# Design review of a nanobody against a ketosteroid isomerase-like protein

The starting design was a 118-residue nanobody (VHH), modelled against a ketosteroid isomerase-like protein from Deinococcales. The structures and binding outcomes described here all came from computation, and none was measured.

Target sequence: MNDQEILNFLRRHLESIYTRDWITYQATTAEDLALYEHFVTPHRQDGLAFHRFMIENSWATGGRSHHLSLLEPRVQWLADGQVAVISYTLMLSLASDSGIEHRSVNETRVIENREGEWQVVHVHKSPAGA

Starting nanobody: EVQLVESGGGLVQPGGSLRLSCAASGFSDDDYTESWVRQAPGKGLEWIGRIRDNGNKKYNPSLQSLVTISRDNSKNTLYLQMNSLRAEDTATYYCARHVSYPFGEFYWGQGTTVTVSS

Co-folded model of the target and the binder:
Amino acid sequence: MNDQEILNFLRRHLESIYTRDWITYQATTAEDLALYEHFVTPHRQDGLAFHRFMIENSWATGGRSHHLSLLEPRVQWLADGQVAVISYTLMLSLASDSGIEHRSVNETRVIENREGEWQVVHVHKSPAGA
Amino acid sequence: EVQLVESGGGLVQPGGSLRLSCAASGFSDDDYTESWVRQAPGKGLEWIGRIRDNGNKKYNPSLQSLVTISRDNSKNTLYLQMNSLRAEDTATYYCARHVSYPFGEFYWGQGTTVTVSS
């Protein structure tokens, strides 16, 4: 596993969130996920049940054309290449009647190889702008 | 100042019914989603369901037969009707509101506590 391969994994994982793709999201995310998502709640979210509802019912782009940009991504390899810590600004671009809308968040995701299966185990988000 | 205030919680016996209210004030957003979410003691957040500003509803499939979400637009109030309550439905119940697009900030009420006990 190299930088480009883990970034390709991350992009597939992120795309699943915004396309209502629960099967891919579940296959790429640990059941013991810990997540901080500042625009939802200040408290840590544990597990997948909360995200399943949001992915299936709230976060999808509603069929609108969209694009995910990983801005200035940095990969840090730990545990002899068994853990990747990836930090980046995520920009979601959405088509609208008046042009293109952009929304951004800073993210860190920790991705662990669990017996040959790469899984996101931790997510931390923070504001990307004022 | 935006505000969400839940009310109607309390002690009920198993098999009972309860209606929770969430009064919203100060919001000027369009294209919003309002939701009911609960948290049992020592557990994580569990979605109950949501209603969009156009009236479209979705429920957690495991709770769908026990709950009904409705909204009275003239009172700017969201409701949760719960029936056939069980001890496992003991939780703090929150309402939440957010714009219907990704990354939109959520606003939460303080919660109202429901205890289901004999």

Numbering runs sequentially along each chain and follows no antibody scheme.

The nanobody met the target with its framework and two loops, CDR2 and CDR3. Framework Trp47 lay against a target helix bearing Phe50, Phe53 and Met54, while Arg50, Arg52 and Lys58 of CDR2 gathered around target Asn57. From CDR3, Phe103 reached a patch including target Tyr18, Leu92 and Val105. Binder Phe106 and Trp108 engaged the target loop carrying Phe39 and Val40. Each mutant was built on and compared with the reference, meaning the best design at that point.

## Phe106Gln

Binder Phe106 rested against target Phe39, Val40 and Met54 and shared a backbone hydrogen bond with Phe39. Scoring Phe106Gln suggested far poorer binding, and the mutation was dropped. The mutant could not be placed reliably on the target. A polar amide was probably a poor substitute for an aromatic ring among these nonpolar neighbours.

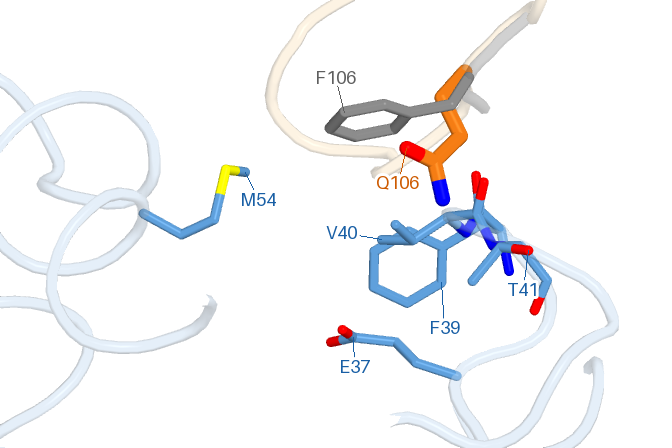
Phe106Gln laid onto the reference pose, with the old side chain gray, the new one orange, and target residues including Phe39, Val40 and Met54 blue. Each close-up shows one of several predicted models, with close polar atoms joined by dashes; the text goes by what most predictions agree on, which may be fewer bonds.

## Tyr101Thr/Phe103Leu

In CDR3, Tyr101 touched target Arg103, and Phe103 contacted target Tyr18, Phe39, Leu90, Leu92 and Arg103 through Val105. The paired substitutions were predicted to be roughly neutral for affinity, so the reference stood. Thr101 added a hydrogen bond to target Arg64, and Leu103 still met target Phe39, Leu92, Arg103 and Val105. Leucine may have preserved enough hydrophobic contact, although the two mutations could have offset each other.

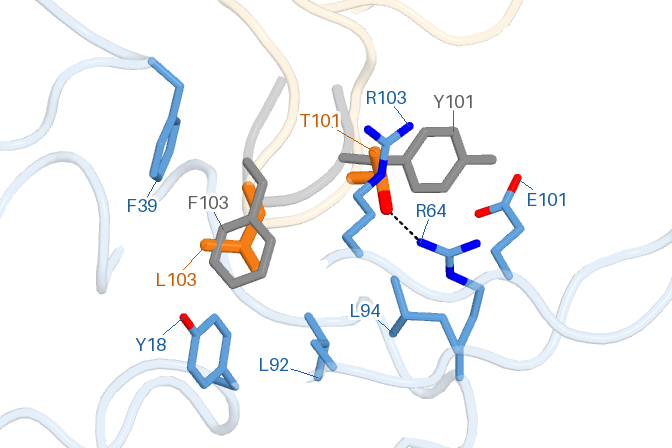
Tyr101Thr/Phe103Leu among target residues including Tyr18, Phe39, Arg64, Leu92 and Arg103.

## Arg50Tyr

Arg50 of CDR2 lay against target Phe53 and hydrogen-bonded to the backbone of target Asn57. After Arg50Tyr, predicted affinity was about level with the reference, which was retained. The tyrosine only grazed Asn57, suggesting that the arginine's contacts contributed little in this pose.

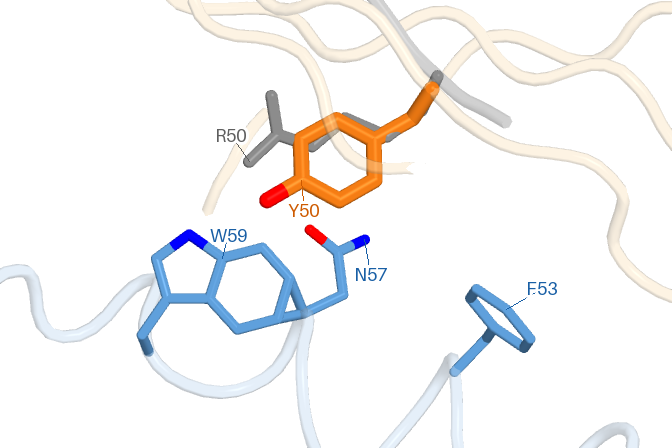
Arg50Tyr beside target Phe53, Asn57 and Trp59.

## Arg50Pro

Proline replaced the same binder arginine next to target Phe53 and Asn57. This mutant was expected to bind about as tightly as the reference and was not adopted. Pro50 kept the Phe53 contact, while binder Trp47 lost its hydrogen bond to the backbone of target Phe50. The starting design thus appeared to tolerate very different side chains here.

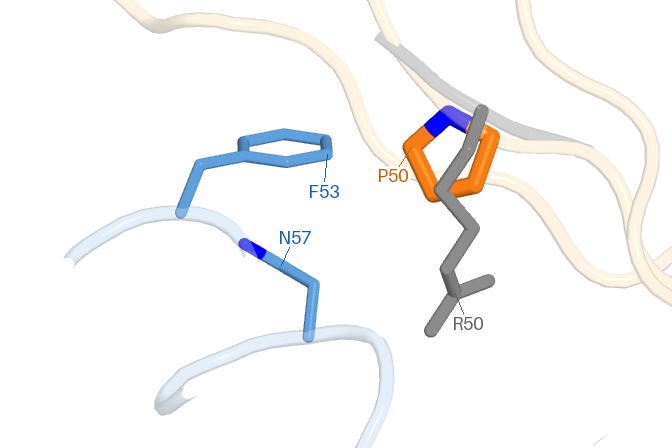
Arg50Pro beside target Phe53 and Asn57.

## Arg52Pro/Phe103Lys

Binder Arg52 donated a hydrogen bond to the backbone of target Asn57, and binder Phe103 occupied the patch around target Leu92 and Val105. Scoring the pair suggested much weaker binding, and neither mutation was kept. No dependable binding geometry emerged. Lysine may have brought an unwelcome charge to a largely hydrophobic site near target Arg103, or proline may have distorted CDR2; the effects could not be separated.

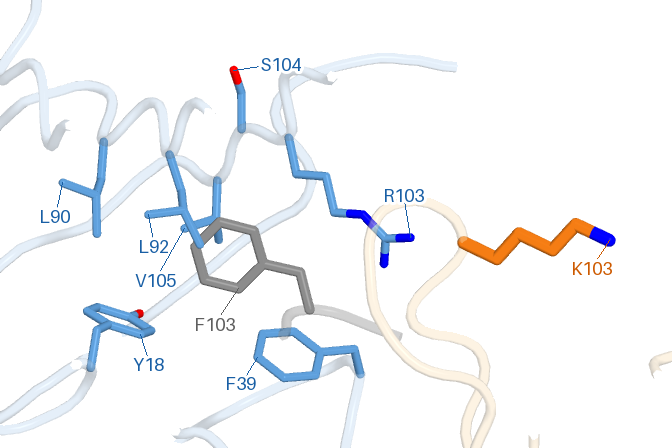
Phe103Lys laid onto the reference pose, near target Tyr18, Phe39, Leu92, Arg103 and Val105.

## Val99Pro

Val99, in CDR3, had no consistent contact with the target. The Val99Pro substitution was predicted to enhance affinity, and this mutant became the reference.

Pro99 itself only brushed target Trp59, but binder Ser100 gained a backbone hydrogen bond with target Ala60, binder Pro102 met Trp59, and binder Arg50 met target Ser58. Some contacts disappeared, including the Trp47 hydrogen bond from the binder to target Phe50. Because proline restricts backbone rotation, it plausibly favoured a loop shape that presented its neighbours to the target.

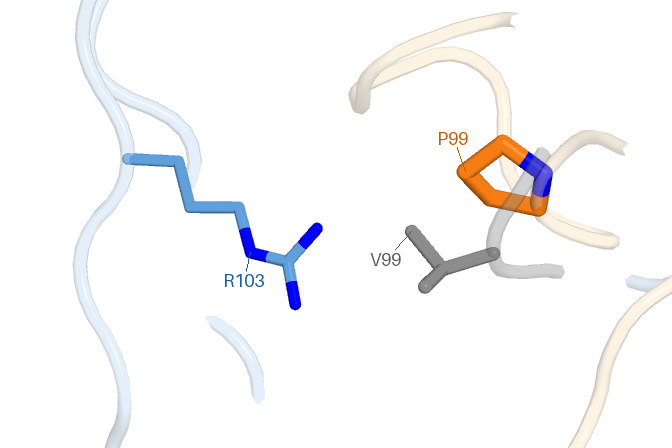
Val99Pro, shown with target Arg103.

## Pro102Trp

In the new reference, Pro102 of CDR3 sat against target Tyr18 and Trp59. After Pro102Trp, the binder showed a loss in predicted affinity, so proline stayed. The tryptophan lay on a different surface, formed by target Leu92, Leu94, Glu101, His102 and Arg103, and the backbone bond to target Ala60 was lost. The bulky ring seemed to draw the loop out of its earlier arrangement.

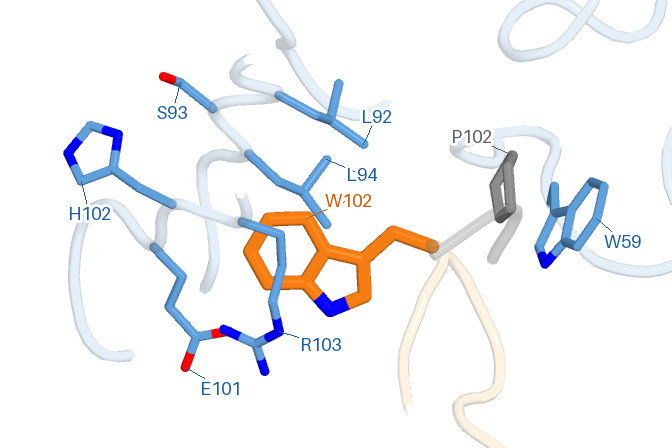
Pro102Trp with target residues including Trp59, Leu92, Leu94 and Arg103.

## Pro102Met

Methionine replaced the same binder proline between target Tyr18 and Trp59. The mutant was expected to bind more weakly than the reference and was set aside. Met102 moved to the surface that tryptophan had used, and the bond to target Ala60 again disappeared. With flexible and aromatic replacements behaving alike, proline's compact shape or backbone restraint probably mattered.

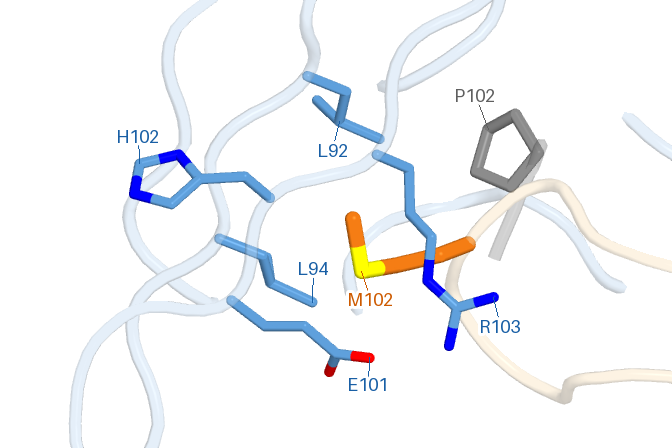
Pro102Met near target Leu92, Leu94 and Arg103, with the old binder laid onto the new pose.

## Phe106Ile

Binder Phe106 now contacted target Phe39, Val40, Phe50 and Met54. Scoring Phe106Ile suggested far poorer binding, leaving the reference unchanged. Isoleucine preserved the backbone bond with Phe39, but its packing shrank to Val40 alone. Hydrophobicity was apparently insufficient without a ring that could span the target's loop and helix.

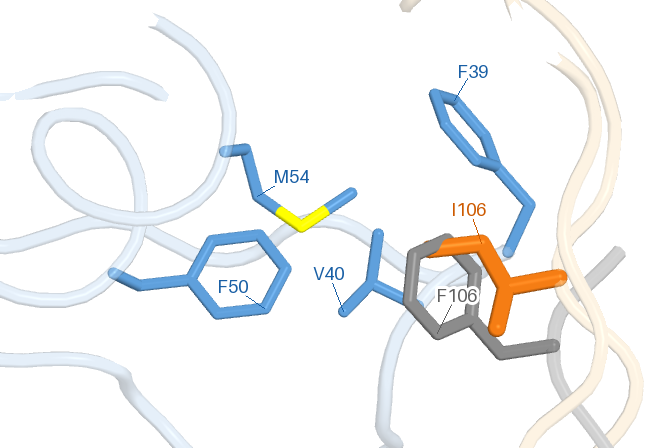
Phe106Ile among target Phe39, Val40, Phe50 and Met54.

## Lys58Thr/Phe103Tyr

Binder Lys58 leaned on target Asn57, and binder Phe103 on target Leu90, Leu92, Arg103 and Val105. Together the substitutions were predicted to reduce affinity sharply, and both were discarded. Thr58 still touched Asn57, and Tyr103 gained hydrogen bonds to target Tyr18 and Glu107, but bonds to the backbones of target Ser58 and Ala60 were lost. Either accommodating the tyrosine hydroxyl or removing the lysine could have been responsible.

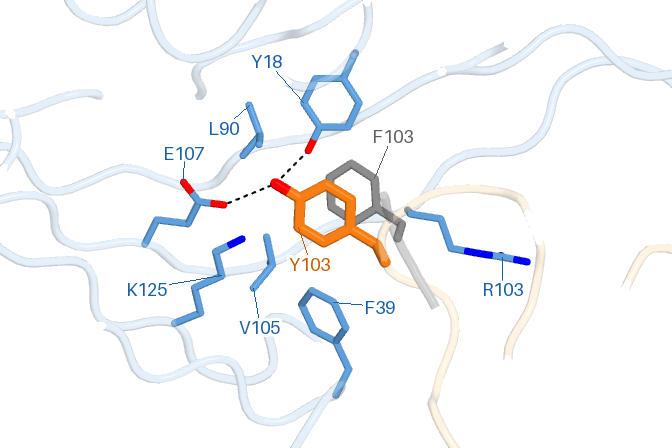
Phe103Tyr with target residues including Tyr18, Phe39, Val105 and Glu107.

## Arg50Gln/Pro99Ile

Binder Arg50 engaged target Phe53, Asn57 and Ser58, while binder Pro99 just reached target Trp59. After Arg50Gln/Pro99Ile, computed affinity fell below that of the reference, which remained in place. Gln50 made only glancing contacts, Ile99 made no lasting ones, and the bond to target Ala60 vanished. That fitted a loop-shaping role for Pro99, though the glutamine may also have contributed.

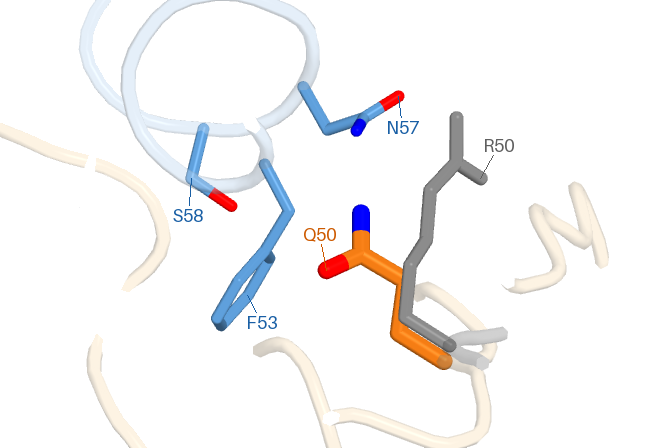
Arg50Gln beside target Phe53, Asn57 and Ser58.

## Asn56Asp/Ser100Pro

Asn56 of CDR2 had no regular partner on the target, whereas Ser100 of CDR3 made the backbone bond with target Ala60. The double mutant was expected to bind more tightly and became the reference, carrying Val99Pro with it.

Asp56 also lacked a steady partner, Pro100 kept the Ala60 bond, and binder Tyr101 lost contact with target Arg64. These contacts did not explain the gain. Proline may have stiffened CDR3 further while its carbonyl accepted the hydrogen bond, but neither mutation was tested alone.

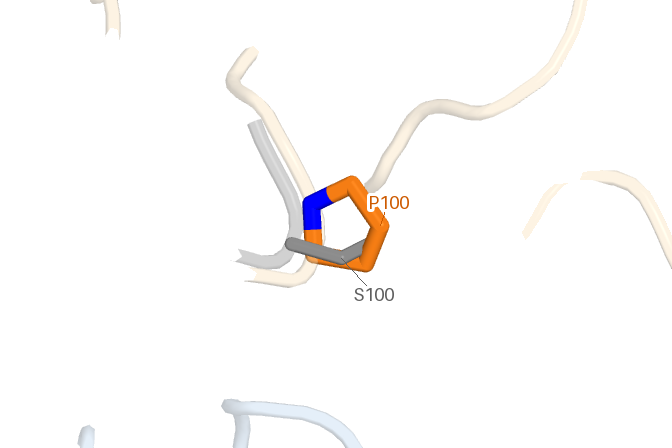
Ser100Pro, with no target residue close enough to be drawn.

## Gly104Glu

Gly104 of CDR3 made only faint contact with target Phe39. Scoring Gly104Glu suggested poorer binding, and glycine was retained. The glutamate formed a salt bridge with target Arg103, but binder His98 left target Met54 and binder Tyr101 lost its backbone hydrogen bond to target Trp59. The charge pair probably did not repay the cost of fitting a side chain into this part of the loop.

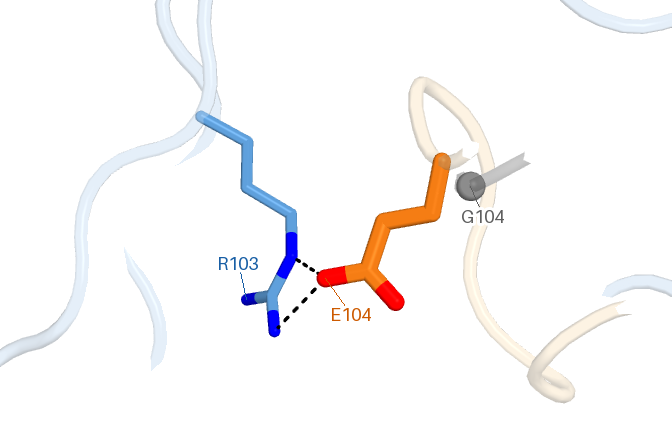
Gly104Glu next to target Arg103.

## Phe106Met

In this reference, binder Phe106 nestled against target Val40, Phe50 and Met54. The Phe106Met substitution was predicted to reduce affinity greatly and was not carried forward. Like isoleucine, methionine kept Val40 and the backbone bond with target Phe39 but lost both helix contacts. This again pointed to a need for the broad aromatic ring.

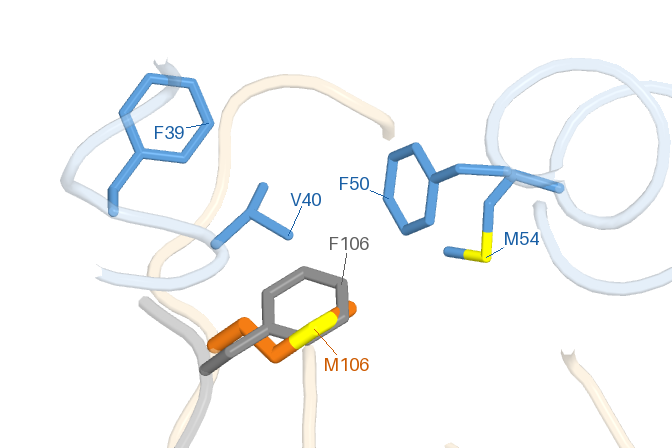
Phe106Met among target Phe39, Val40, Phe50 and Met54.

## Arg52Phe/Lys58Ser

Binder Arg52 hydrogen-bonded to the backbone of target Ser58 and touched target Ala60, while binder Lys58 rested on target Asn57. After both mutations, the binder showed a large loss in modelled affinity, and the reference stood. Phe52 found no stable contact. The new serine hydrogen-bonded to Asn57, but CDR3 lost its bonds to target Trp59 and Ala60. Removing these long, positively charged side chains may have unsettled both loops.

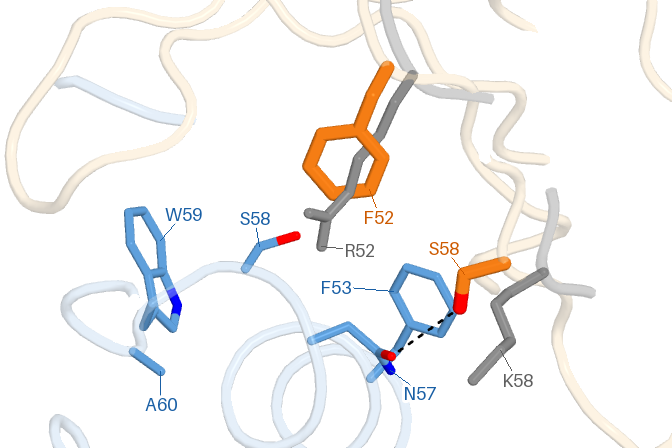
Arg52Phe/Lys58Ser facing target Phe53 and Asn57 through Ala60.

## Lys58Asn

Here binder Lys58, which lay against target Asn57, was changed alone. The mutant was expected to bind far more weakly than the reference and was dropped. Asn58 kept that contact and added a hydrogen bond, yet binder Arg50 and Arg52 lost contacts with target Ser58, and Arg52 also left target Ala60. Lysine's length or charge may have helped position CDR2, which would also fit the mutants containing threonine or serine here.

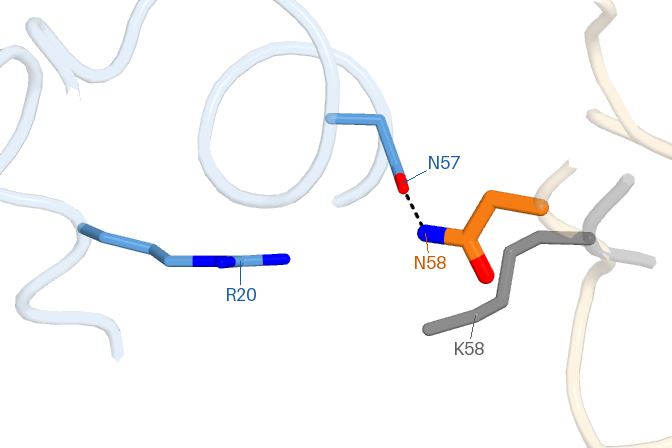
Lys58Asn with target Arg20 and Asn57.

## Arg52Thr

Threonine replaced binder Arg52, the partner of target Ser58 and Ala60. Scoring Arg52Thr suggested poorer binding, so arginine stayed. Thr52 made no sustained contact, and the rest of the interface was essentially unchanged. The short side chain most likely could not reach the target backbone.

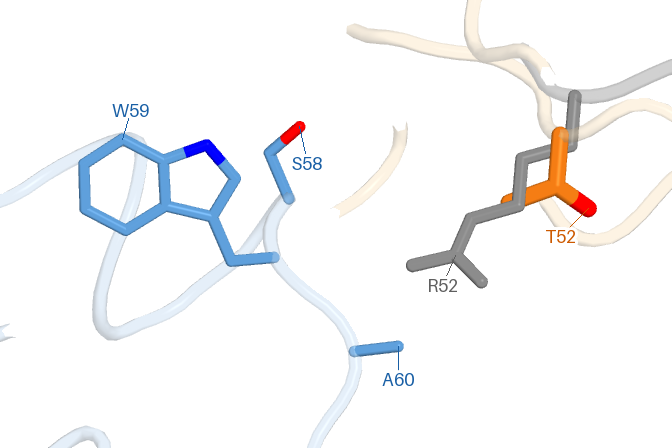
Arg52Thr near target Ser58, Trp59 and Ala60.

## The resulting design and the target's preferences

The best design overall was Asn56Asp/Val99Pro/Ser100Pro. It was predicted to bind far better than the starting nanobody, with moderate confidence in the modelled interface.

Final nanobody: EVQLVESGGGLVQPGGSLRLSCAASGFSDDDYTESWVRQAPGKGLEWIGRIRDNGDKKYNPSLQSLVTISRDNSKNTLYLQMNSLRAEDTATYYCARHPPYPFGEFYWGQGTTVTVSS

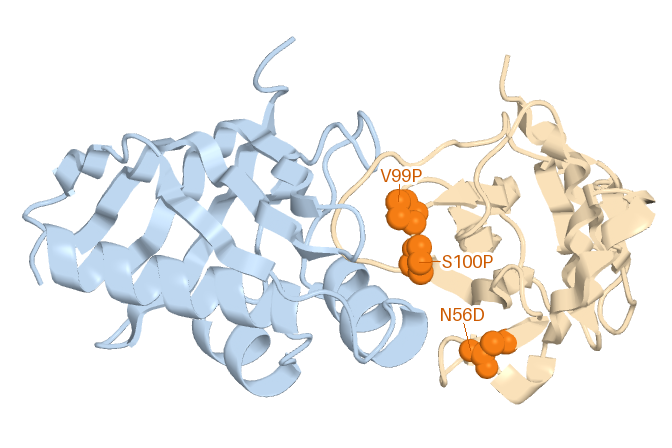
The whole final complex, with the target pale blue, the binder pale orange, and side chains that differ from the start as orange spheres.

The predictions favoured a hydrophobic core built around binder Phe106, bridging target Val40, Phe50 and Met54; glutamine, isoleucine and methionine all fared far worse there. Binder Trp47 and Trp108 flanked this core but were never varied. Binder position 103 appeared to suit a nonpolar side chain against target Leu92 and Val105. Leucine was tolerated there and mutants with lysine or tyrosine did badly, though each came with a second mutation.

In CDR3, the predictions favoured prolines at 99 and 102 and glycine at 104, with the loop backbone engaging target Trp59 and Ala60. Binder Pro100 was supported only together with Asp56. In CDR2, they favoured the long, basic Arg52 and Lys58 along target Asn57 to Ala60, while binder position 50 was permissive, at least in the starting design. The changes to avoid were shortening those two basic side chains, replacing the ring at binder position 106, and enlarging binder positions 102 or 104. A new hydrogen bond or salt bridge did not improve predicted binding when it came at the expense of contacts with that stretch of the target.